A protein surface that mixes aromatic and aliphatic side chains with charged ones poses a problem of balance: a binder has to cover the greasy groups without stranding charges away from water. The target here was a DUF91 domain-containing protein, and the binder was a 65-residue minibinder with two helices. All structures and binding effects were computed rather than measured, so they may be mistaken.

Target sequence: MSPGKFNYEERHKYPHLIGEDTAVWTRFISKFPDKFDTVDYDVKVGSGSNTESIPDQSSKNYWALLTKKRIDVIAHKNSFVTIIEVKKRASLFTLGQILGYRFLYLREHPELHMVKTLIVCESISQDDRDVLSHHGIDFLIA

Starting binder sequence: HKMTEREGMERLLIMADKEIAYLEQRIKDFEGKGEQEAKEVKEAKKEKKEMREHADKLYQRLKNQ

Co-folded model of the target and the binder:
Amino acid sequence: MSPGKFNYEERHKYPHLIGEDTAVWTRFISKFPDKFDTVDYDVKVGSGSNTESIPDQSSKNYWALLTKKRIDVIAHKNSFVTIIEVKKRASLFTLGQILGYRFLYLREHPELHMVKTLIVCESISQDDRDVLSHHGIDFLIA
Amino acid sequence: HKMTEREGMERLLIMADKEIAYLEQRIKDFEGKGEQEAKEVKEAKKEKKEMREHADKLYQRLKNQ
Repeated sequence: MSPGKFNYEERHKYPHLIGEDTAVWTRFISKFPDKFDTVDYDVKVGSGSNTESIPDQSSKNYWALLTKKRIDVIAHKNSFVTIIEVKKRASLFTLGQILGYRFLYLREHPELHMVKTLIVCESISQDDRDVLSHHGIDFLIA
Repeated sequence: HKMTEREGMERLLIMADKEIAYLEQRIKDFEGKGEQEAKEVKEAKKEKKEMREHADKLYQRLKNQ
């Protein structure tokens, strides 16, 4: 995997991250400044939605691209790739997102045998932490 | 129940409006900041133009139904 488009560093704004998620990500970088080297933001994965309503194939391909899933952050360190979701408050919805992203990302990157996952959040309930642990999904508080 | 052709096109136009607004905000946020941000602005402007062109074609098809 090529290095990411951005250095792993604090910025005023990040592509796609908005509102409270921006603050969470900035605090994470400040707290763990050497954890990654480079990142990609807003990474699209999946096939997108069915566009049977569009007759033109060129437009169908374009509109499928618009409806793809969007991963908040793909982080790179050495040869390791980590899928990251950033939330103020993480929940079981966040777990569903990251499990789905891992599946789709690996399907589209068959050269990778595995990819790491990480939920970065300000808070998460104990019950949700227990569910993440059961599924082997890491989280870090920022 | 299947979504009608008209309903499908209307949904895509709504998604396009949201994406255009996102791209406009991205341009505003990154303009004048630095070299990497300038690349992101250029790409966002290109994506916005392409999205508008495809949305206009879809809108005309919707009107002609």

The starting design could not be placed reliably on the target. It served as the current lead until a variant outranked it, and every substitution was made in the binder.

With H54->F, the binder was predicted to bind far better. The complex now had a well-defined pose, with F54, on helix 2, resting against target S59 and Y62. Phenylalanine is less polar than histidine and cheaper to remove from water, which probably suited a place beside a tyrosine ring. This variant became the current lead.

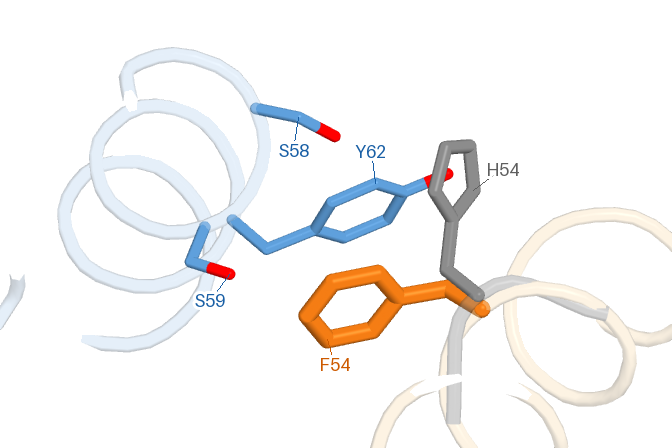
H54->F beside target S58, S59 and Y62, with the old binder laid onto the new pose, the old side chain in gray, the new in orange and target residues in blue. Each close-up shows one of several predicted models, with close polar atoms joined by dashes; only those that persist from model to model count as bonds in the text.

Against the current lead, K33->Y was expected to bind about the same. The loop lysine had no consistent partner, whereas tyrosine leaned on target H12. Binder F30 also reached target K13, while binder E40 stopped packing against target K5. The added contacts brought no net benefit, and K33 stayed.

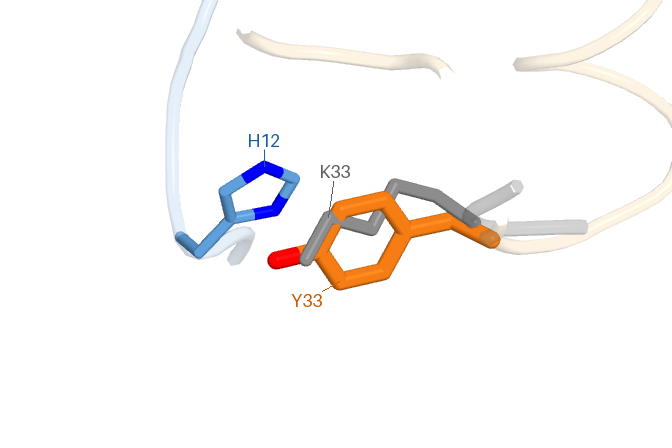
K33->Y near target H12, with the old binder laid onto the new pose.

Our model estimated that M15->L + Y22->E, both on helix 1, left binding about unchanged. Leucine kept methionine's contacts with target W63 and L66 but missed T67. Glutamate traded tyrosine's hydrogen bond to target D42 for one to target H16 and a salt bridge with target R70, but sat close to the negative charge of D42. Gains and losses may have cancelled, and neither substitution was kept.

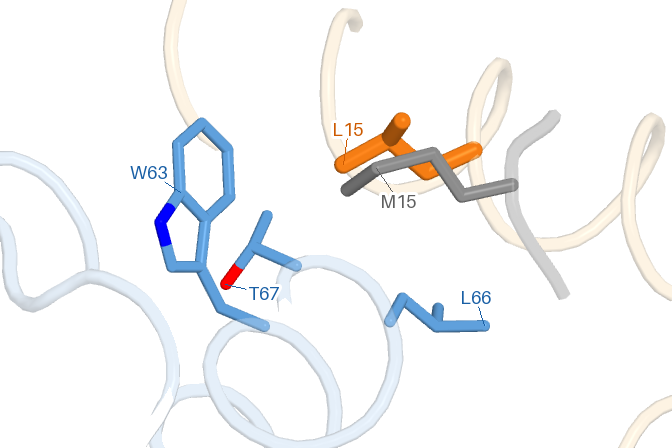
M15->L with target W63, L66 and T67.

With K2->Q + E40->Q, the binder was predicted to bind about equally well. Each glutamine removed a salt bridge, from loop position 2 to target E52 and from helix 2 to target K5, although Q40 still lay against target K5 and F6. Salt bridges near water often add little, since the separated charges are already well solvated. The current lead stood.

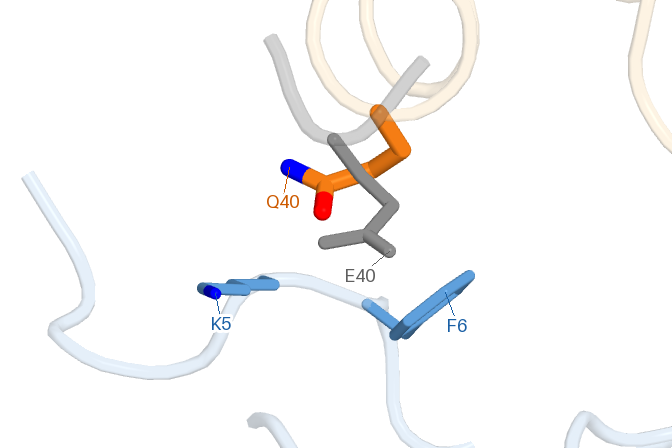
E40->Q with target K5 and F6.

The E5->Q variant roughly matched the current lead in computed binding. On helix 1, glutamate had touched target P55, and glutamine touched both P55 and S53. The negative charge therefore seemed dispensable, but removing it offered no advantage, and E5 remained.

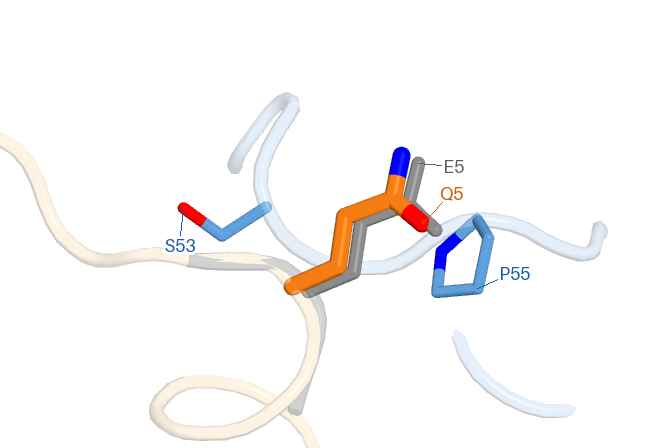
E5->Q with target S53 and P55.

Our model estimated that F30->M + R61->I greatly diminished binding, and no reliable pose remained. In the current lead, F30 on helix 1 covered target F6, R11 and P15, while R61 on helix 2 made a salt bridge with target D56 and a hydrogen bond to target S59. Methionine lacks the flat ring and isoleucine can make neither polar interaction, so either loss could have mattered. Both substitutions were dropped.

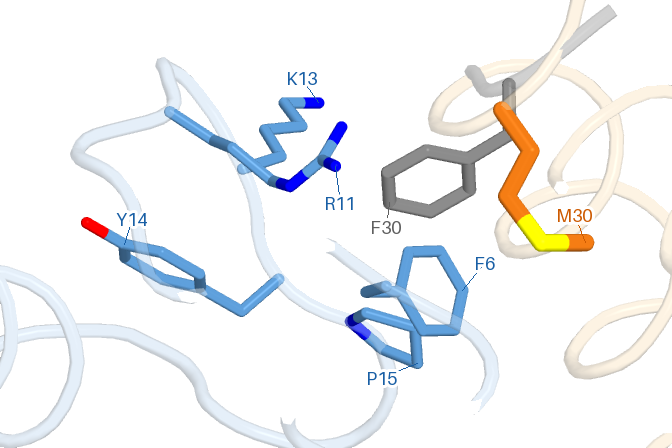
F30->M among target F6, R11, K13, Y14 and P15, with the variant laid onto the earlier pose.

With R26->M + F30->H, the binder was expected to bind about as well as before. On helix 1, methionine only grazed target P15, where arginine had packed, and histidine settled against target K13, Y14 and P15. Elsewhere, binder Q36 gained a hydrogen bond to the backbone of target N7, and binder E43 lost its salt bridge with target K5. Another flat ring seemed acceptable at position 30 in this pairing, but the current lead was retained.

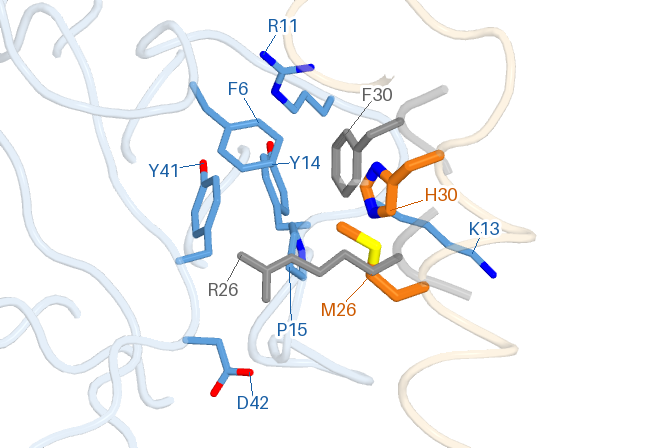
R26->M + F30->H with target F6, R11, K13, Y14, P15, Y41 and D42.

Set against the current lead, R11->K came out about level in predicted binding and was not kept. Both side chains reached from helix 1 to lie on target W63. Each offers a long aliphatic stem and a positive tip, which probably made them interchangeable beside the tryptophan.

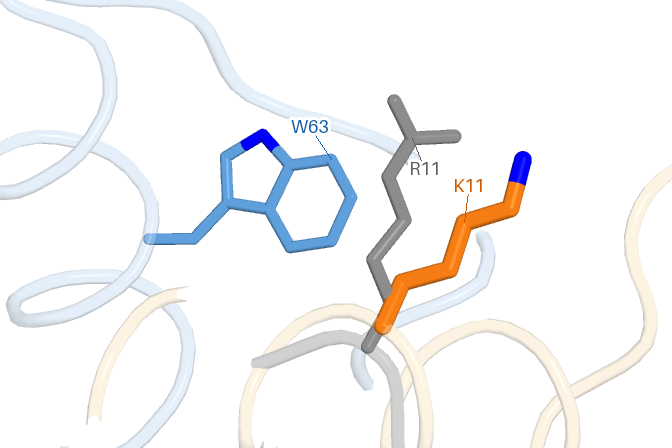
R11->K beside target W63.

Our model estimated that G8->D + F54->L sharply weakened binding, leaving the binder without a dependable placement. G8 on helix 1 had just brushed target S53, I54 and W63, so aspartate may have forced bulk and charge into a tight space. Leucine meanwhile removed the ring that had met target S59 and Y62. The two effects could not be separated, and the variant was discarded.

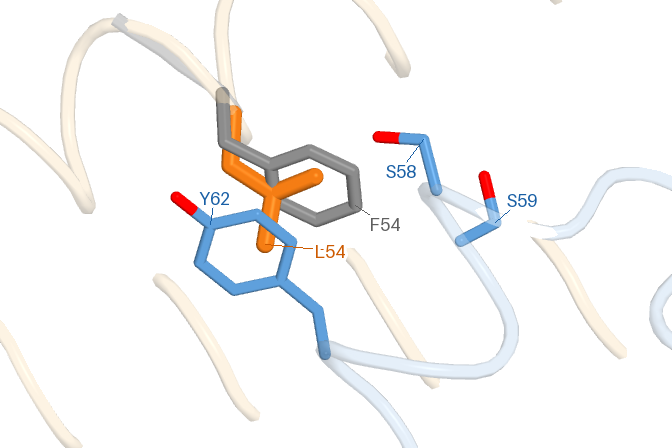
F54->L near target S58, S59 and Y62, with the variant laid onto the earlier pose.

With R26->M + E40->Y, the binder was predicted to bind better. Methionine lay on target P15, as arginine had. Position 40 gave up its packing and salt bridge with target K5, kept target F6 and now reached P15 as well. Phenylalanine and proline offer nonpolar faces, which a tyrosine and a methionine plausibly covered better than two charged residues. Neither substitution was tested alone, so the credit belonged to the pair, which joined F54 in the current lead.

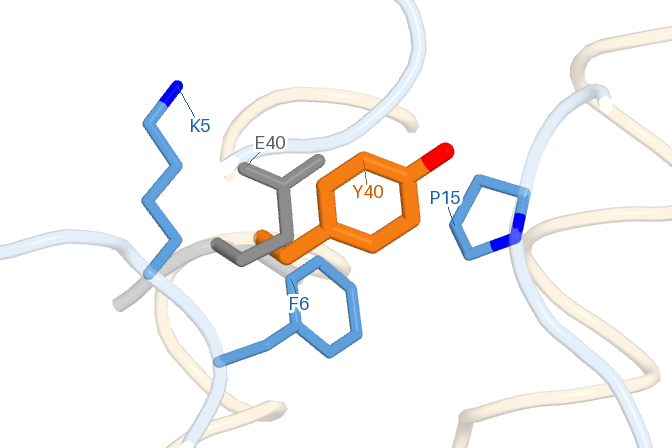
E40->Y with target K5, F6 and P15.

Compared with this new lead, M15->V + F54->Y was modelled as binding far more weakly and was set aside. Valine retained target L66 but lost W63 and T67, and its short, branched shape is also less suited to a helix. Tyrosine preserved the packing on target S59 and Y62 and added a hydrogen bond to S59. Lost reach at position 15 was a plausible cause, although the cost of burying a hydroxyl at position 54 could not be excluded.

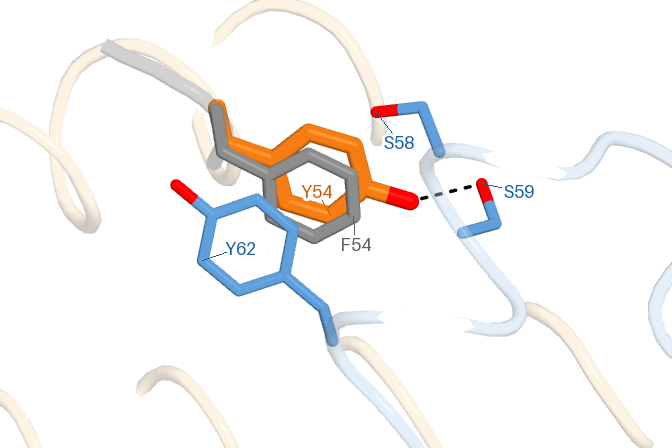
F54->Y with target S58, S59 and Y62.

Our model estimated that D29->E + E50->D made little difference to binding. On helix 1, the longer acid still touched target K13 but no longer formed a salt bridge with it. On helix 2, either acid merely skimmed target Y62. Another ion pair thus appeared expendable, and the current lead was unchanged.

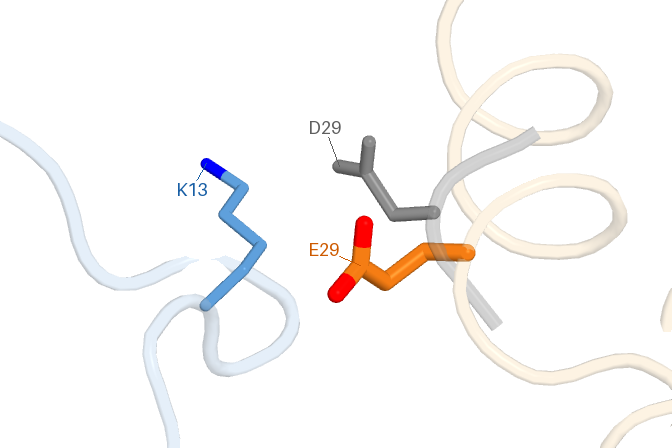
D29->E beside target K13.

With L12->I, the binder was predicted to bind far worse. Leucine on helix 1 had nestled among target I54, S59, Y62 and W63. Isoleucine lost Y62, and binder M3 also slipped off target T51. The two side chains are isomers, but isoleucine branches closer to the backbone, so this single substitution suggested that shape mattered here beyond hydrophobicity. L12 stayed.

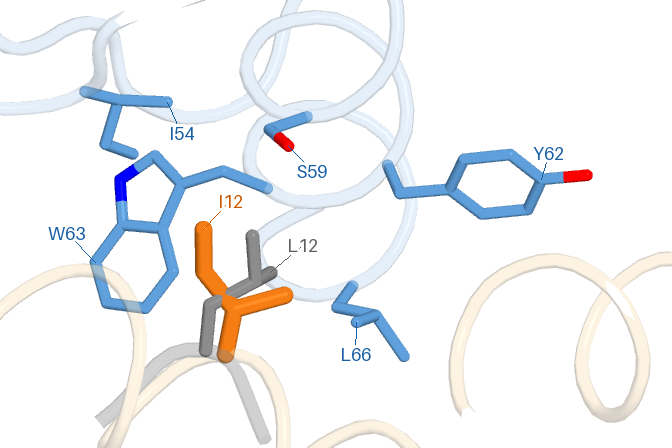
L12->I among target I54, S59, Y62, W63 and L66.

The E5->N variant and the current lead were expected to bind about equally, so E5 was kept. The shorter, neutral asparagine maintained the contact with target P55. Together with the earlier glutamine, it suggested that this position accepted polar side chains of differing length and charge.

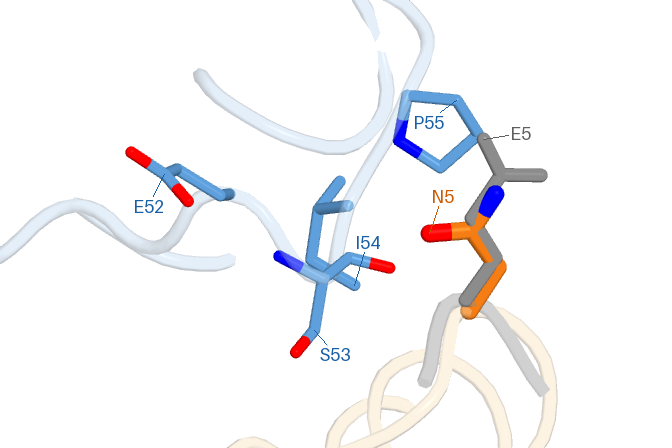
E5->N with target E52, S53, I54 and P55.

Our model estimated that L12->Y + Y22->K severely reduced binding, and it found no convincing pose. Tyrosine may have been too large for the space leucine filled among target I54, S59, Y62 and W63, consistent with the sensitivity to shape seen with isoleucine. Lysine also replaced the group that had hydrogen-bonded to target D42, so the loss could not be assigned to position 12 alone. Neither was carried forward.

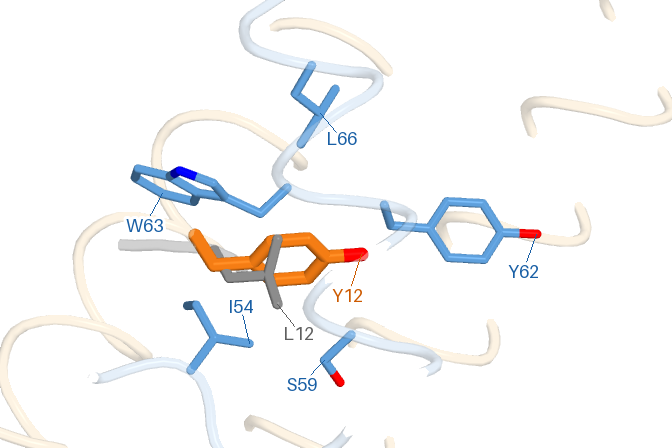
L12->Y among target I54, S59, Y62, W63 and L66, with the variant laid onto the earlier pose.

With Y22->T + Y40->H, the binder was predicted to bind worse. Threonine lost the hydrogen bond to target D42 and only brushed target R70. Histidine touched target K5 and F6 but not P15, much as glutamate and glutamine had. That fitted the idea that spanning F6 and P15 was useful, though the shortened residue 22 may have contributed too. Both tyrosines stayed.

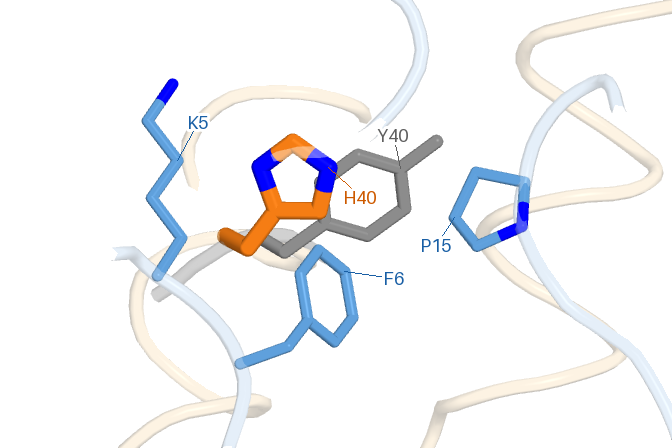
Y40->H with target K5, F6 and P15.

Relative to the current lead, M15->L + A38->S had weaker computed binding and was dropped. Leucine again held target W63 and L66 without reaching T67, while position 38 on helix 2 had no lasting target contact in either form. Because leucine had been tolerated in another pairing, the contacts did not fully explain the result. Serine favors helices less than alanine and might have loosened the binder itself.

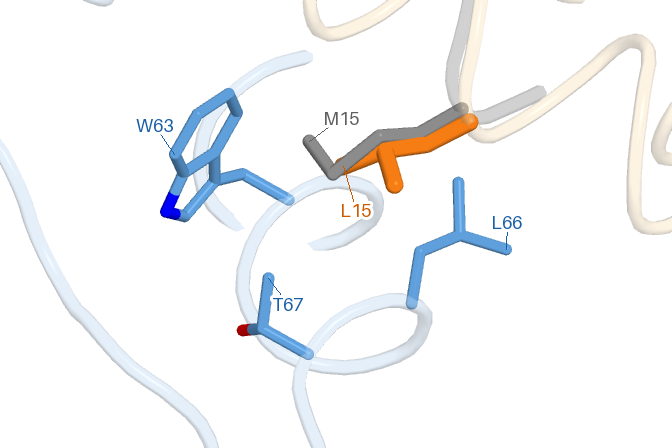
M15->L against target W63, L66 and T67.

Our model estimated that M3->S + A16->R cut binding drastically, with no trustworthy pose left. Loop residue M3 had covered target T51, S53 and W63, and its backbone had hydrogen-bonded to S53. Serine could in principle keep that bond, but little of the packing. On helix 1, arginine put a large charged group where alanine had lightly met target L66. Either could have been responsible, and the variant was rejected.

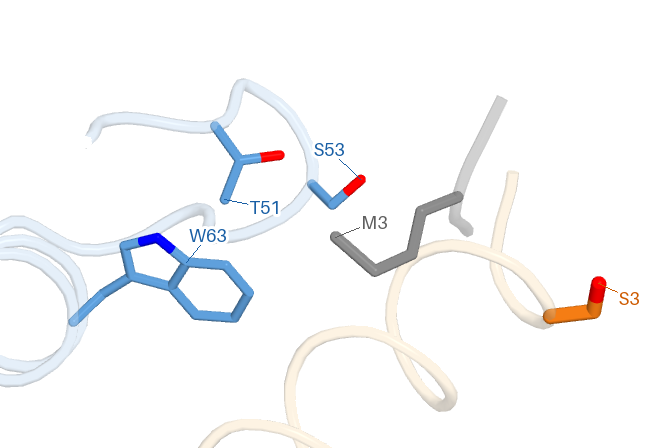
M3->S near target T51, S53 and W63, with the variant laid onto the earlier pose.

With A16->M, the binder was predicted to bind about equally well. Methionine reached target Y62 and L66, and binder F54 gained target S58, while binder R61 lost its hydrogen bond to target S59. Position 16 apparently had room for a flexible nonpolar chain, but filling it brought no clear benefit, and A16 remained.

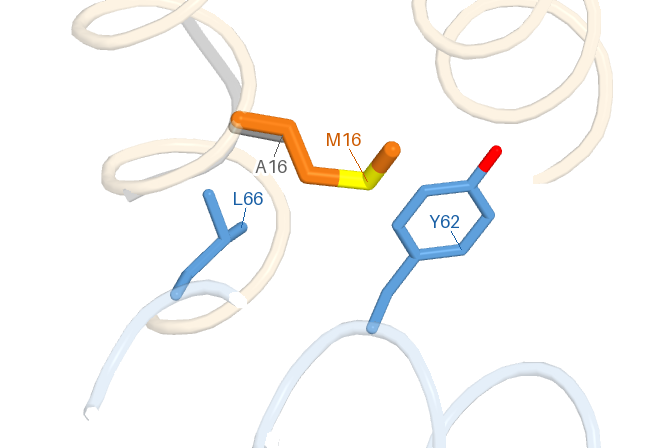
A16->M with target Y62 and L66.

The best design overall carried H54->F + R26->M + E40->Y. It had a confidently modelled interface and was predicted to bind far better than the start.

Final binder sequence: HKMTEREGMERLLIMADKEIAYLEQMIKDFEGKGEQEAKYVKEAKKEKKEMREFADKLYQRLKNQ

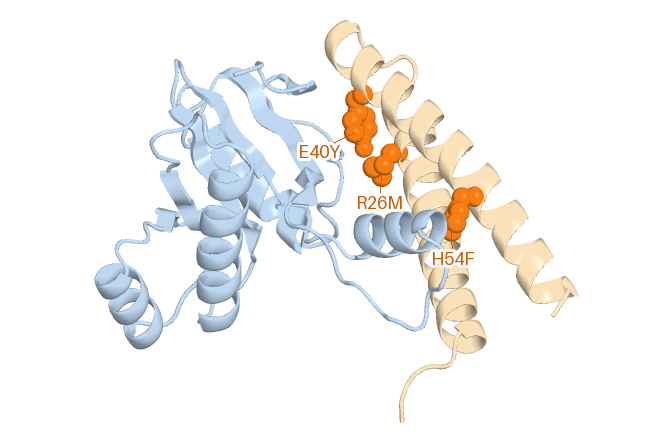
The whole final complex, with the target in pale blue, the binder in pale orange and side chains that differ from the start as orange spheres.

The predictions favored a close nonpolar fit around target S59, Y62, W63 and L66. The clearest evidence, from single substitutions, supported phenylalanine over histidine at binder position 54 and leucine over isoleucine at 12. Long methionines at binder positions 3 and 15 extended this patch, though they were changed only in pairs, and M51 added untested packing. At a second patch, around target F6 and P15, the predictions preferred binder M26 and Y40 together, alongside a ring at position 30.

Polar contacts completed the modelled interface, including binder Y22 with target D42, binder R61 with target D56, and the untested binder E19 with target K44 and R70. Salt bridges from binder positions 2, 29 and 40 seemed expendable, and positions 5 and 11 accepted similar side chains. The predictions argued against reshaping L12 and, less certainly because the substitutions came in pairs, against small residues at 3 or 15, charge at 8 or 16, leucine or tyrosine at 54, and replacing both F30 and R61 or both Y22 and Y40. Above all, they favored aromatic and aliphatic side chains shaped to fit the target's two nonpolar patches.